# Mutating a nanobody against a DUF3791 domain-containing protein

The target is a DUF3791 domain-containing protein from Bacteroidales.

Target sequence: MTLTEGQIEIMKEDISAKLICLLMQNWHFSQQEAVDILYNSDTFNRLQDEQTGLFYQSAGYVYSYLQQELTTGDYRR

Starting nanobody, numbered sequentially along the chain: QLQLVESGGGLVQAGGSMRLSCAASRNINRYLIGWHRQAPGKQRELVAKILGTYTDYADSVKGRFTISRDNTKNTVYLQMNSLKVEDTAVYYCAAFREGRDAAYWGQGTQVTVSS

Predicted complex (target, then binder):
Amino acid sequence: MTLTEGQIEIMKEDISAKLICLLMQNWHFSQQEAVDILYNSDTFNRLQDEQTGLFYQSAGYVYSYLQQELTTGDYRR
Amino acid sequence: QLQLVESGGGLVQAGGSMRLSCAASRNINRYLIGWHRQAPGKQRELVAKILGTYTDYADSVKGRFTISRDNTKNTVYLQMNSLKVEDTAVYYCAAFREGRDAAYWGQGTQVTVSS
């Protein structure tokens, strides 16, 4: 696969926008809250890391990672 | 099915501190937990909320109140410092699960701040 850097950035941005919408819909966060949650998540860092290939996946697939990340931290302490 | 019980309220002088507890009947790590308050004649308002490591506060309490949780006790706390008379209210704990329309609510605990 030989995507341009610009095409990859568009794919990452599209997934990010959909993740923000899913956070707002499923948790009733404001847009600013959803942005803050996403941009500070490990899931977002992995989406930006092109070696993971997450930008090829559906937003729903990536959201399952974010969902798990949000709900496991406090449980384990 | 989830039950929430608030405790720790009472009478405190302005400038004082108080810690509220919200004990849950089961594990709450999949819930967005919030403290809300309702003063006489006013609408209930969100004070603080927590999901995982994410926390947020109403502007009126930032720097004075801290929300936290204890994984071993299925309990969420609200530490209230530098209390003001306007903080007088019934404080409610609420738990919201992803994708659900309704929250679970506790019965509330009265906090009264005297001057």

All structures and binding outcomes here are computed, not measured.

## Trial 1: aspartate 56 to isoleucine

The binder's Asp56, in CDR2, lies near the target's similarly charged Glu33. With isoleucine here, predicted binding comes out stronger than for the starting design. Ile56 packs against target Phe29 and Glu33. Binder Lys49 gains contact with Phe29, while binder Tyr54 loses that contact and its hydrogen bond to Glu33. Replacing charge repulsion with nonpolar packing probably explains the gain. This variant becomes the parent sequence, the best design so far and the basis for further mutation.

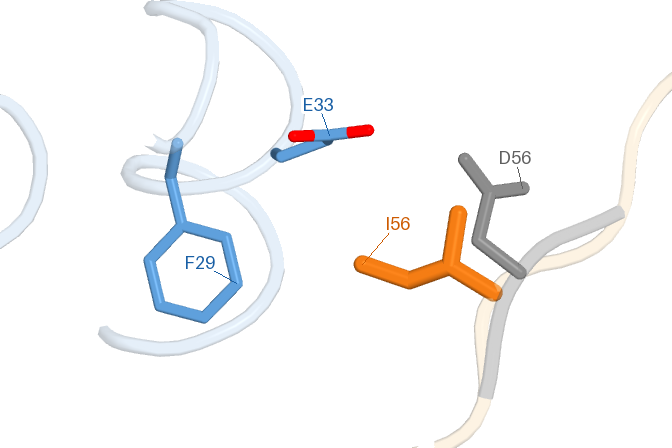
Aspartate 56 (gray) to isoleucine (orange), with target Phe29 and Glu33 (blue). Dashes in these pictures mark polar contacts in a single prediction; the text goes by what most predictions agree on, which may be fewer bonds.

## Trial 2: glutamate 98 to arginine

Glu98, in CDR3, rests against target Asn26, Trp27, Tyr63 and Gln67, hydrogen bonding to all but Trp27. Once arginine replaces it, binding is expected to fall far below that of the parent sequence. The complex cannot be modelled reliably, but a longer, positive side chain that cannot accept hydrogen bonds plausibly suits this site poorly. Glu98 stays.

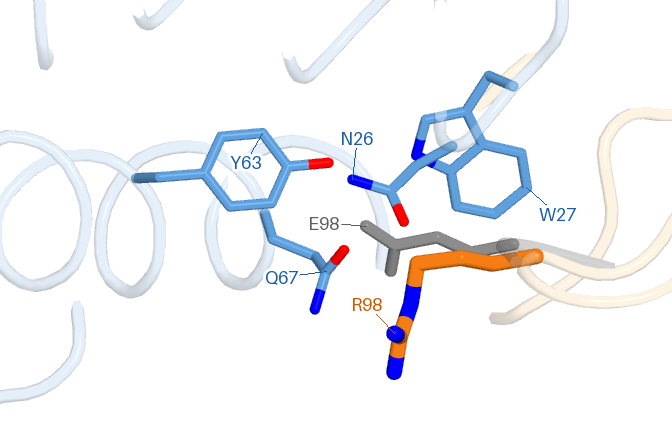
Glutamate 98 to arginine, with target Asn26, Trp27, Tyr63 and Gln67.

## Trial 3: glutamate 98 to tyrosine, aspartate 101 to asparagine

The hydrogen-bonding Glu98 changes alongside CDR3's Asp101, which grazes target His28. The predicted direction for binding is downward, and neither mutation is kept. Tyr98 packs against target Asn26, Trp27 and Gln67 without hydrogen bonds, and Asn101 makes no stable contact. The lost bonds are the likely cause, although neither mutation is tested alone.

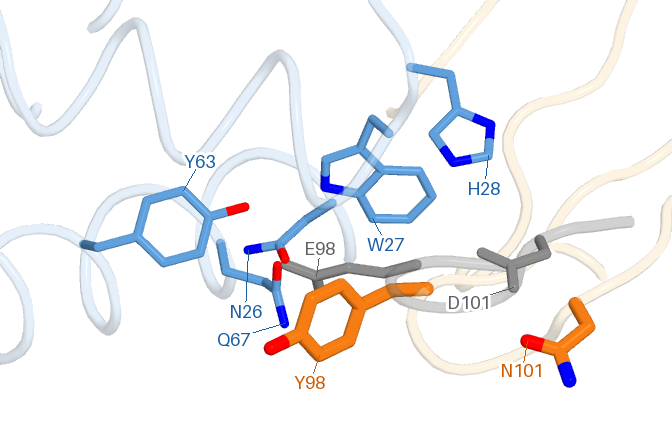
Glutamate 98 to tyrosine and aspartate 101 to asparagine, with target Asn26, Trp27, His28, Tyr63 and Gln67.

## Trial 4: glycine 52 to glutamate

Gly52, in CDR2, shares a backbone hydrogen bond with target Leu70. With glutamate in place, the binder is predicted to underperform the parent sequence. Glu52 meets target Thr72 and Gly73, but the backbone bond disappears, perhaps because the added side chain prevents close approach. Gly52 stays.

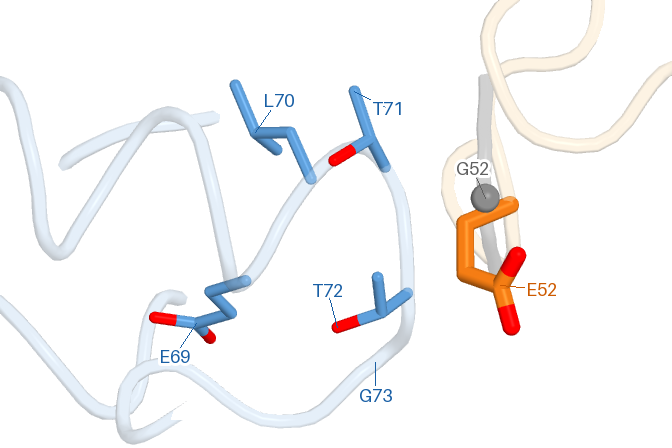
Glycine 52 to glutamate, with target Glu69 through Gly73.

## Trial 5: arginine 30 to asparagine

Arg30, in CDR1, leans on target Thr71. Modelling asparagine here gives essentially unaltered binding, so the parent sequence stands. Asn30 only brushes target Trp27 and Thr71, while binder Tyr54 gains contact with target Ser41. Arginine's packing seems dispensable.

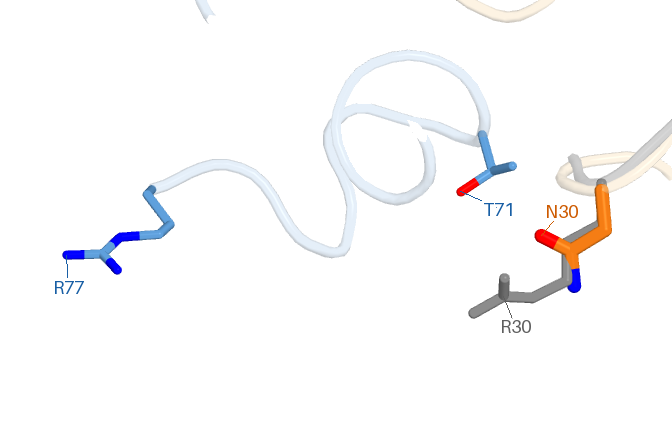
Arginine 30 to asparagine, with target Thr71 and Arg77.

## Trial 6: tyrosine 54 to phenylalanine, phenylalanine 96 to leucine

Tyr54, in CDR2, contacts target Leu70 and hydrogen bonds to the backbone of target Asn40. Phe96, in CDR3, lies against target Trp27 and His28. With both mutations, predicted binding comes out stronger, and both enter the parent sequence.

Phe54 settles against target Ile37, Asn40, Ser41 and Leu70. Leu96 keeps its predecessor's partners, and binder Arg100 gains a backbone hydrogen bond to target His28. Losing the hydroxyl may let the ring at 54 fit this partly hydrophobic patch better, but either mutation could supply the gain.

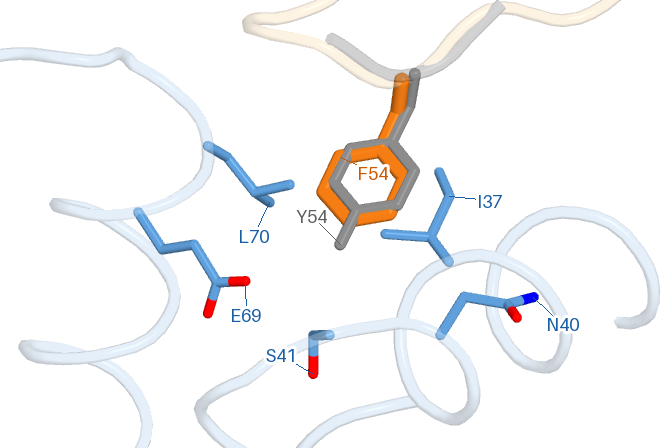
Tyrosine 54 to phenylalanine, with target Ile37, Asn40, Ser41 and Leu70.

## Trial 7: asparagine 29 to threonine, arginine 30 to glycine

In CDR1, Asn29 grazes target Thr71, and Arg30 now only skims target Trp27 and Thr71. Once both change, binding is expected to stay level with the parent sequence, and neither mutation is retained. Thr29 remains peripheral, while Gly30 forms a backbone hydrogen bond with Thr71. Binder Phe54 loses contact with target Ile37, possibly offsetting that bond.

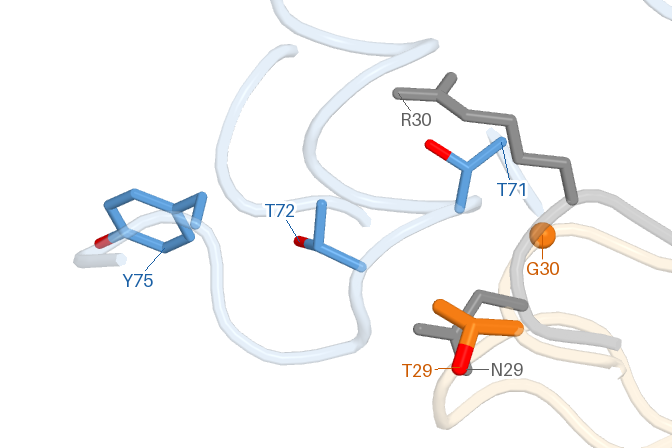
Asparagine 29 to threonine and arginine 30 to glycine, with target Thr71, Thr72 and Tyr75.

## Trial 8: arginine 30 to proline, threonine 53 to glycine

Binder Arg30 lightly contacts target Trp27 and Thr71, while CDR2's Thr53 has no consistent target partner. For this pair, predicted binding moves upward, and both mutations join the parent sequence. The contacts are unchanged and do not explain the result. Proline restricts the backbone and glycine permits unusual turns, so either might favor a suitable loop shape.

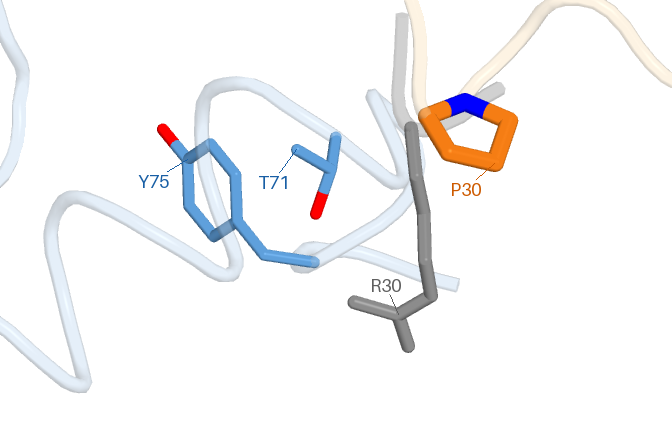
Arginine 30 to proline, with target Thr71 and Tyr75.

## Trial 9: tyrosine 31 to threonine, arginine 97 to histidine

CDR1's Tyr31 brushes target Trp27, and CDR3's Arg97 brushes target Asn26 and Trp27. With both replaced, the binder is predicted to fall short of the parent sequence, which is retained. The same faint contacts persist, leaving the loss unexplained. One or both original residues may support the loops.

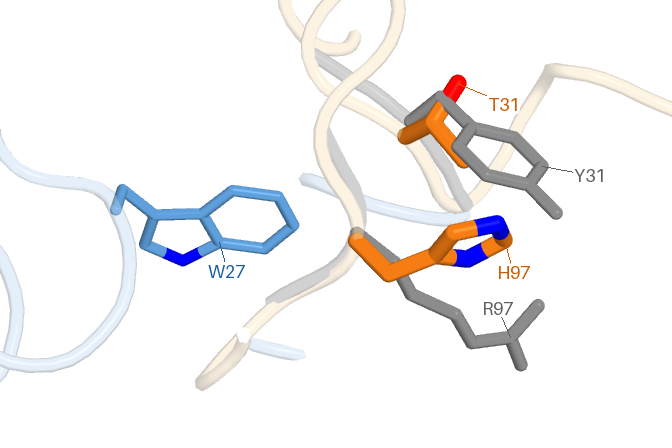
Tyrosine 31 to threonine and arginine 97 to histidine, with target Trp27.

## Trial 10: glycine 99 to arginine, arginine 100 to glycine

In CDR3, Gly99 and Arg100 make backbone hydrogen bonds to target Asn26 and His28, respectively. Modelling the swap gives about the same binding, so it is set aside. Arg99 keeps the Asn26 bond and adds packing there, but Gly100 only grazes His28, and binder Leu96 loses target Trp27. Gains and losses may cancel.

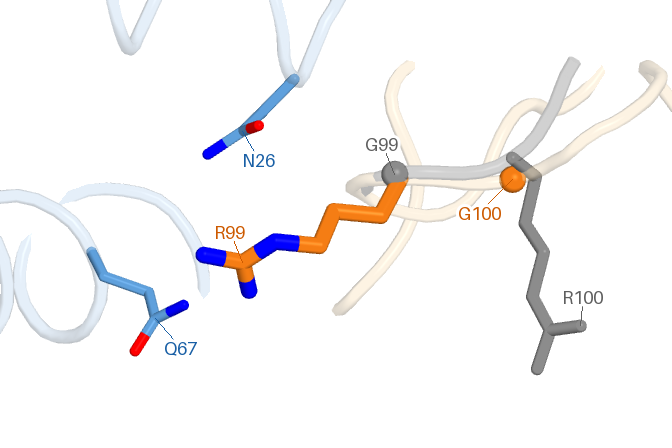
Glycine 99 to arginine and arginine 100 to glycine, with target Asn26 and Gln67.

## Trial 11: lysine 49 to methionine

Lys49, in CDR2, lies against target Phe29 and forms a salt bridge with target Glu33. With methionine, computed binding comes out weaker than for the parent sequence. Met49 preserves the packing but not the bridge, suggesting that the positive charge matters. Lys49 stays.

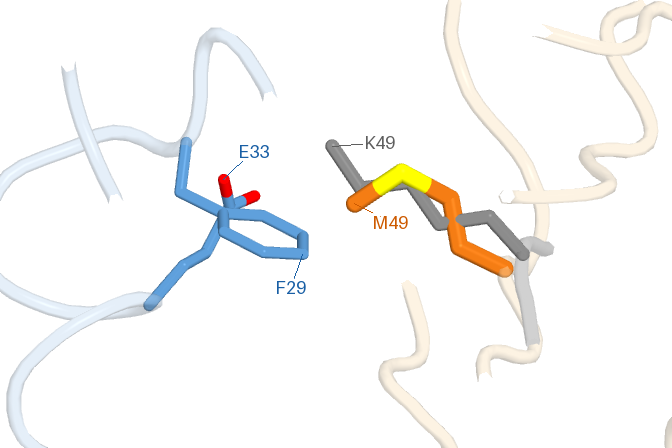
Lysine 49 to methionine, with target Phe29 and Glu33.

## Trial 12: arginine 100 to lysine

Binder Arg100 engages target His28 through a backbone hydrogen bond. Once lysine is substituted, binding is expected to stay level, and the parent sequence stands. Lys100 makes the same bond, which presumably does not need arginine's side chain.

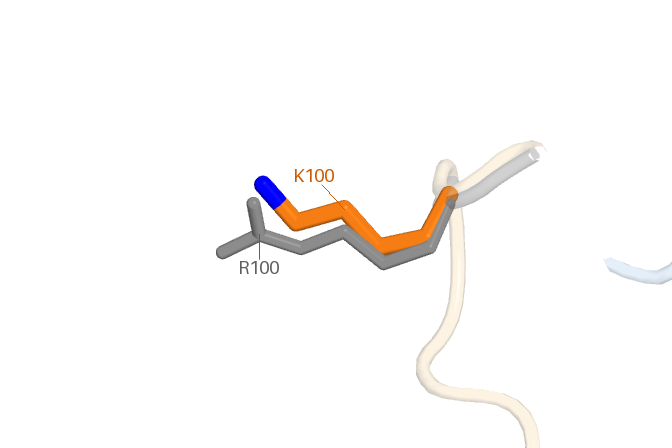
Arginine 100 to lysine, with no target residue near enough to draw.

## Trial 13: phenylalanine 54 to tyrosine, leucine 96 to phenylalanine

Binder Phe54 contacts target Ile37, Asn40, Ser41 and Leu70, while binder Leu96 contacts target Trp27 and His28. Reverting both sends predicted binding downward, so the parent sequence stands. Tyr54 only skims Ile37 and Asn40, Phe96 keeps the same partners, and binder Arg100 loses its His28 bond. Poorer packing at 54 may contribute, but the two mutations again go unseparated.

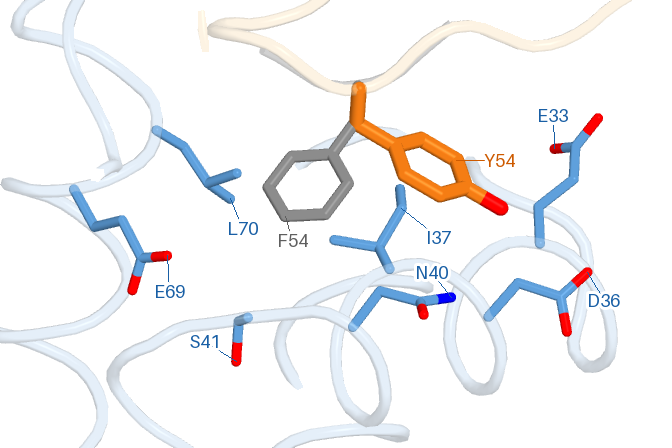
Phenylalanine 54 to tyrosine, with target Ile37, Asn40, Ser41 and Leu70.

## Trial 14: leucine 32 to phenylalanine

Leu32, in CDR1, sits against target Trp27 and Phe29. With phenylalanine in place, the binder is predicted to underperform the parent sequence by a wide margin. Phe32 reaches both rings, but binder Lys49 loses Phe29 and binder Leu96 loses Trp27. The bulkier side chain probably crowds out its neighbors. Leu32 stays.

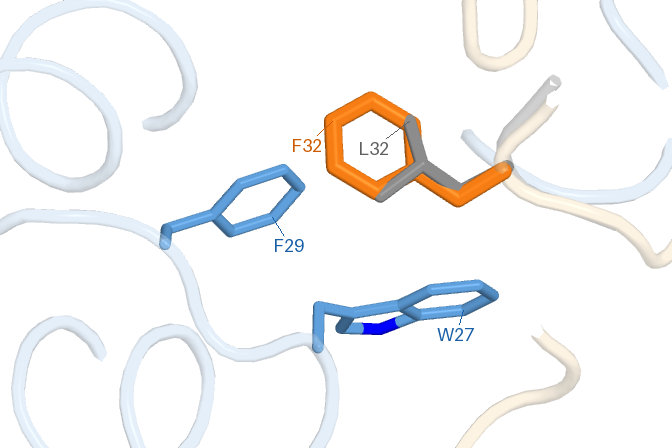
Leucine 32 to phenylalanine, with target Trp27 and Phe29.

## Trial 15: lysine 49 to asparagine

Binder Lys49 touches target Phe29 and pairs with target Glu33. Modelling asparagine here gives impaired binding, so lysine remains. Asn49 holds neither contact, probably because it is short and neutral. As with methionine, the salt bridge is lost.

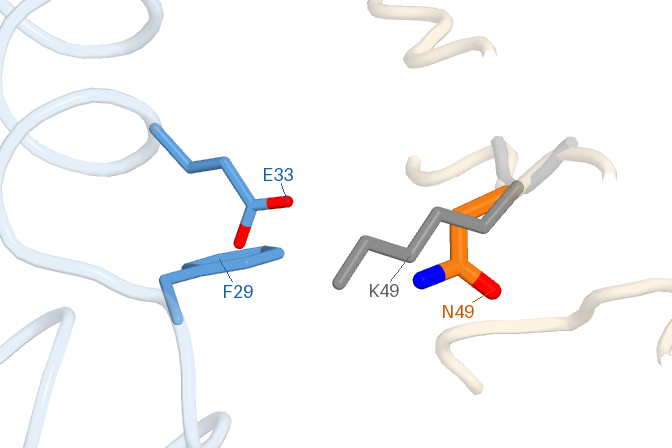
Lysine 49 to asparagine, with target Phe29 and Glu33.

## Trial 16: leucine 51 to isoleucine, arginine 100 to serine

CDR2's Leu51 nestles against target Trp27, Phe29 and Leu70, and binder Arg100 has its backbone bond to target His28. With both mutations, predicted binding comes out about equal to that of the parent sequence, which is kept. Ile51 loses only Phe29, and Ser100 preserves the bond. The surviving contacts apparently suffice.

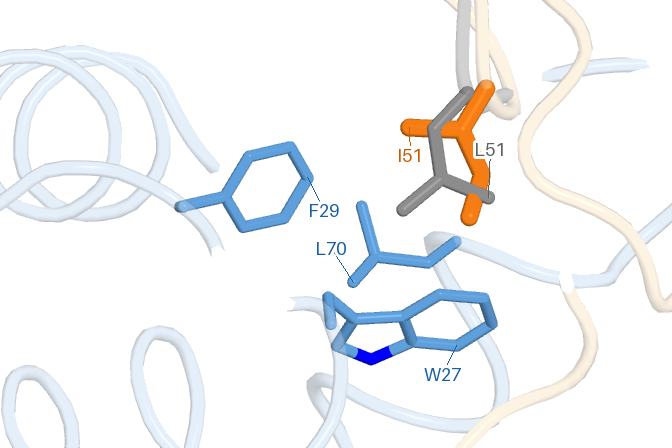
Leucine 51 to isoleucine, with target Trp27, Phe29 and Leu70.

## The resulting design

The best design comes from trial 8 and carries arginine 30 to proline, threonine 53 to glycine, tyrosine 54 to phenylalanine, aspartate 56 to isoleucine and phenylalanine 96 to leucine. Its interface is confidently modelled, and its predicted binding far exceeds that of the starting nanobody.

Final sequence: QLQLVESGGGLVQAGGSMRLSCAASRNINPYLIGWHRQAPGKQRELVAKILGGFTIYADSVKGRFTISRDNTKNTVYLQMNSLKVEDTAVYYCAALREGRDAAYWGQGTQVTVSS

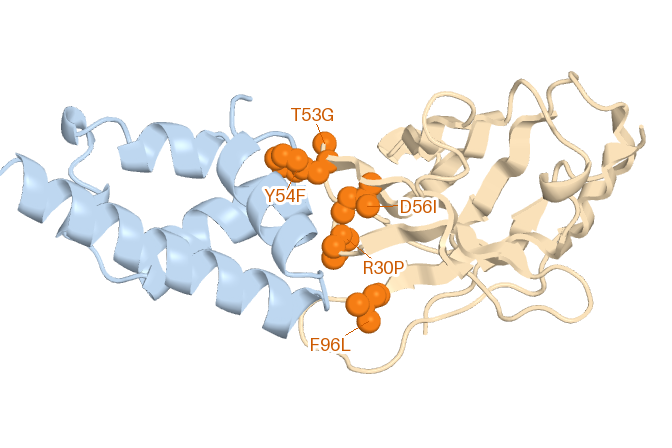
The final complex, with the target pale blue, the binder pale orange and the mutated side chains as orange spheres.

## What this target wants from a binder

Around the target's Trp27 and Phe29, the predictions favor medium-sized aliphatic side chains: binder Leu32, Leu51, Ile56 and Leu96. They also favor binder Phe54, tested only together with Leu96, against target Ile37 and Leu70.

The favored polar anchors are binder Lys49, a positive charge opposite target Glu33, and binder Glu98, a hydrogen bond acceptor for target Asn26, Tyr63 and Gln67. Backbone bonds at binder positions 52, 99 and 100 complete the interface, with position 100 tolerating varied side chains. Binder Pro30 and Gly53 are favored as a pair despite little direct contact.

In the binder, the predictions argue most strongly against arginine at 98 and phenylalanine at 32. They also disfavor aspartate at 56, glutamate at 52, neutral replacements at 49, and the pairs Tyr98 with Asn101 and Thr31 with His97.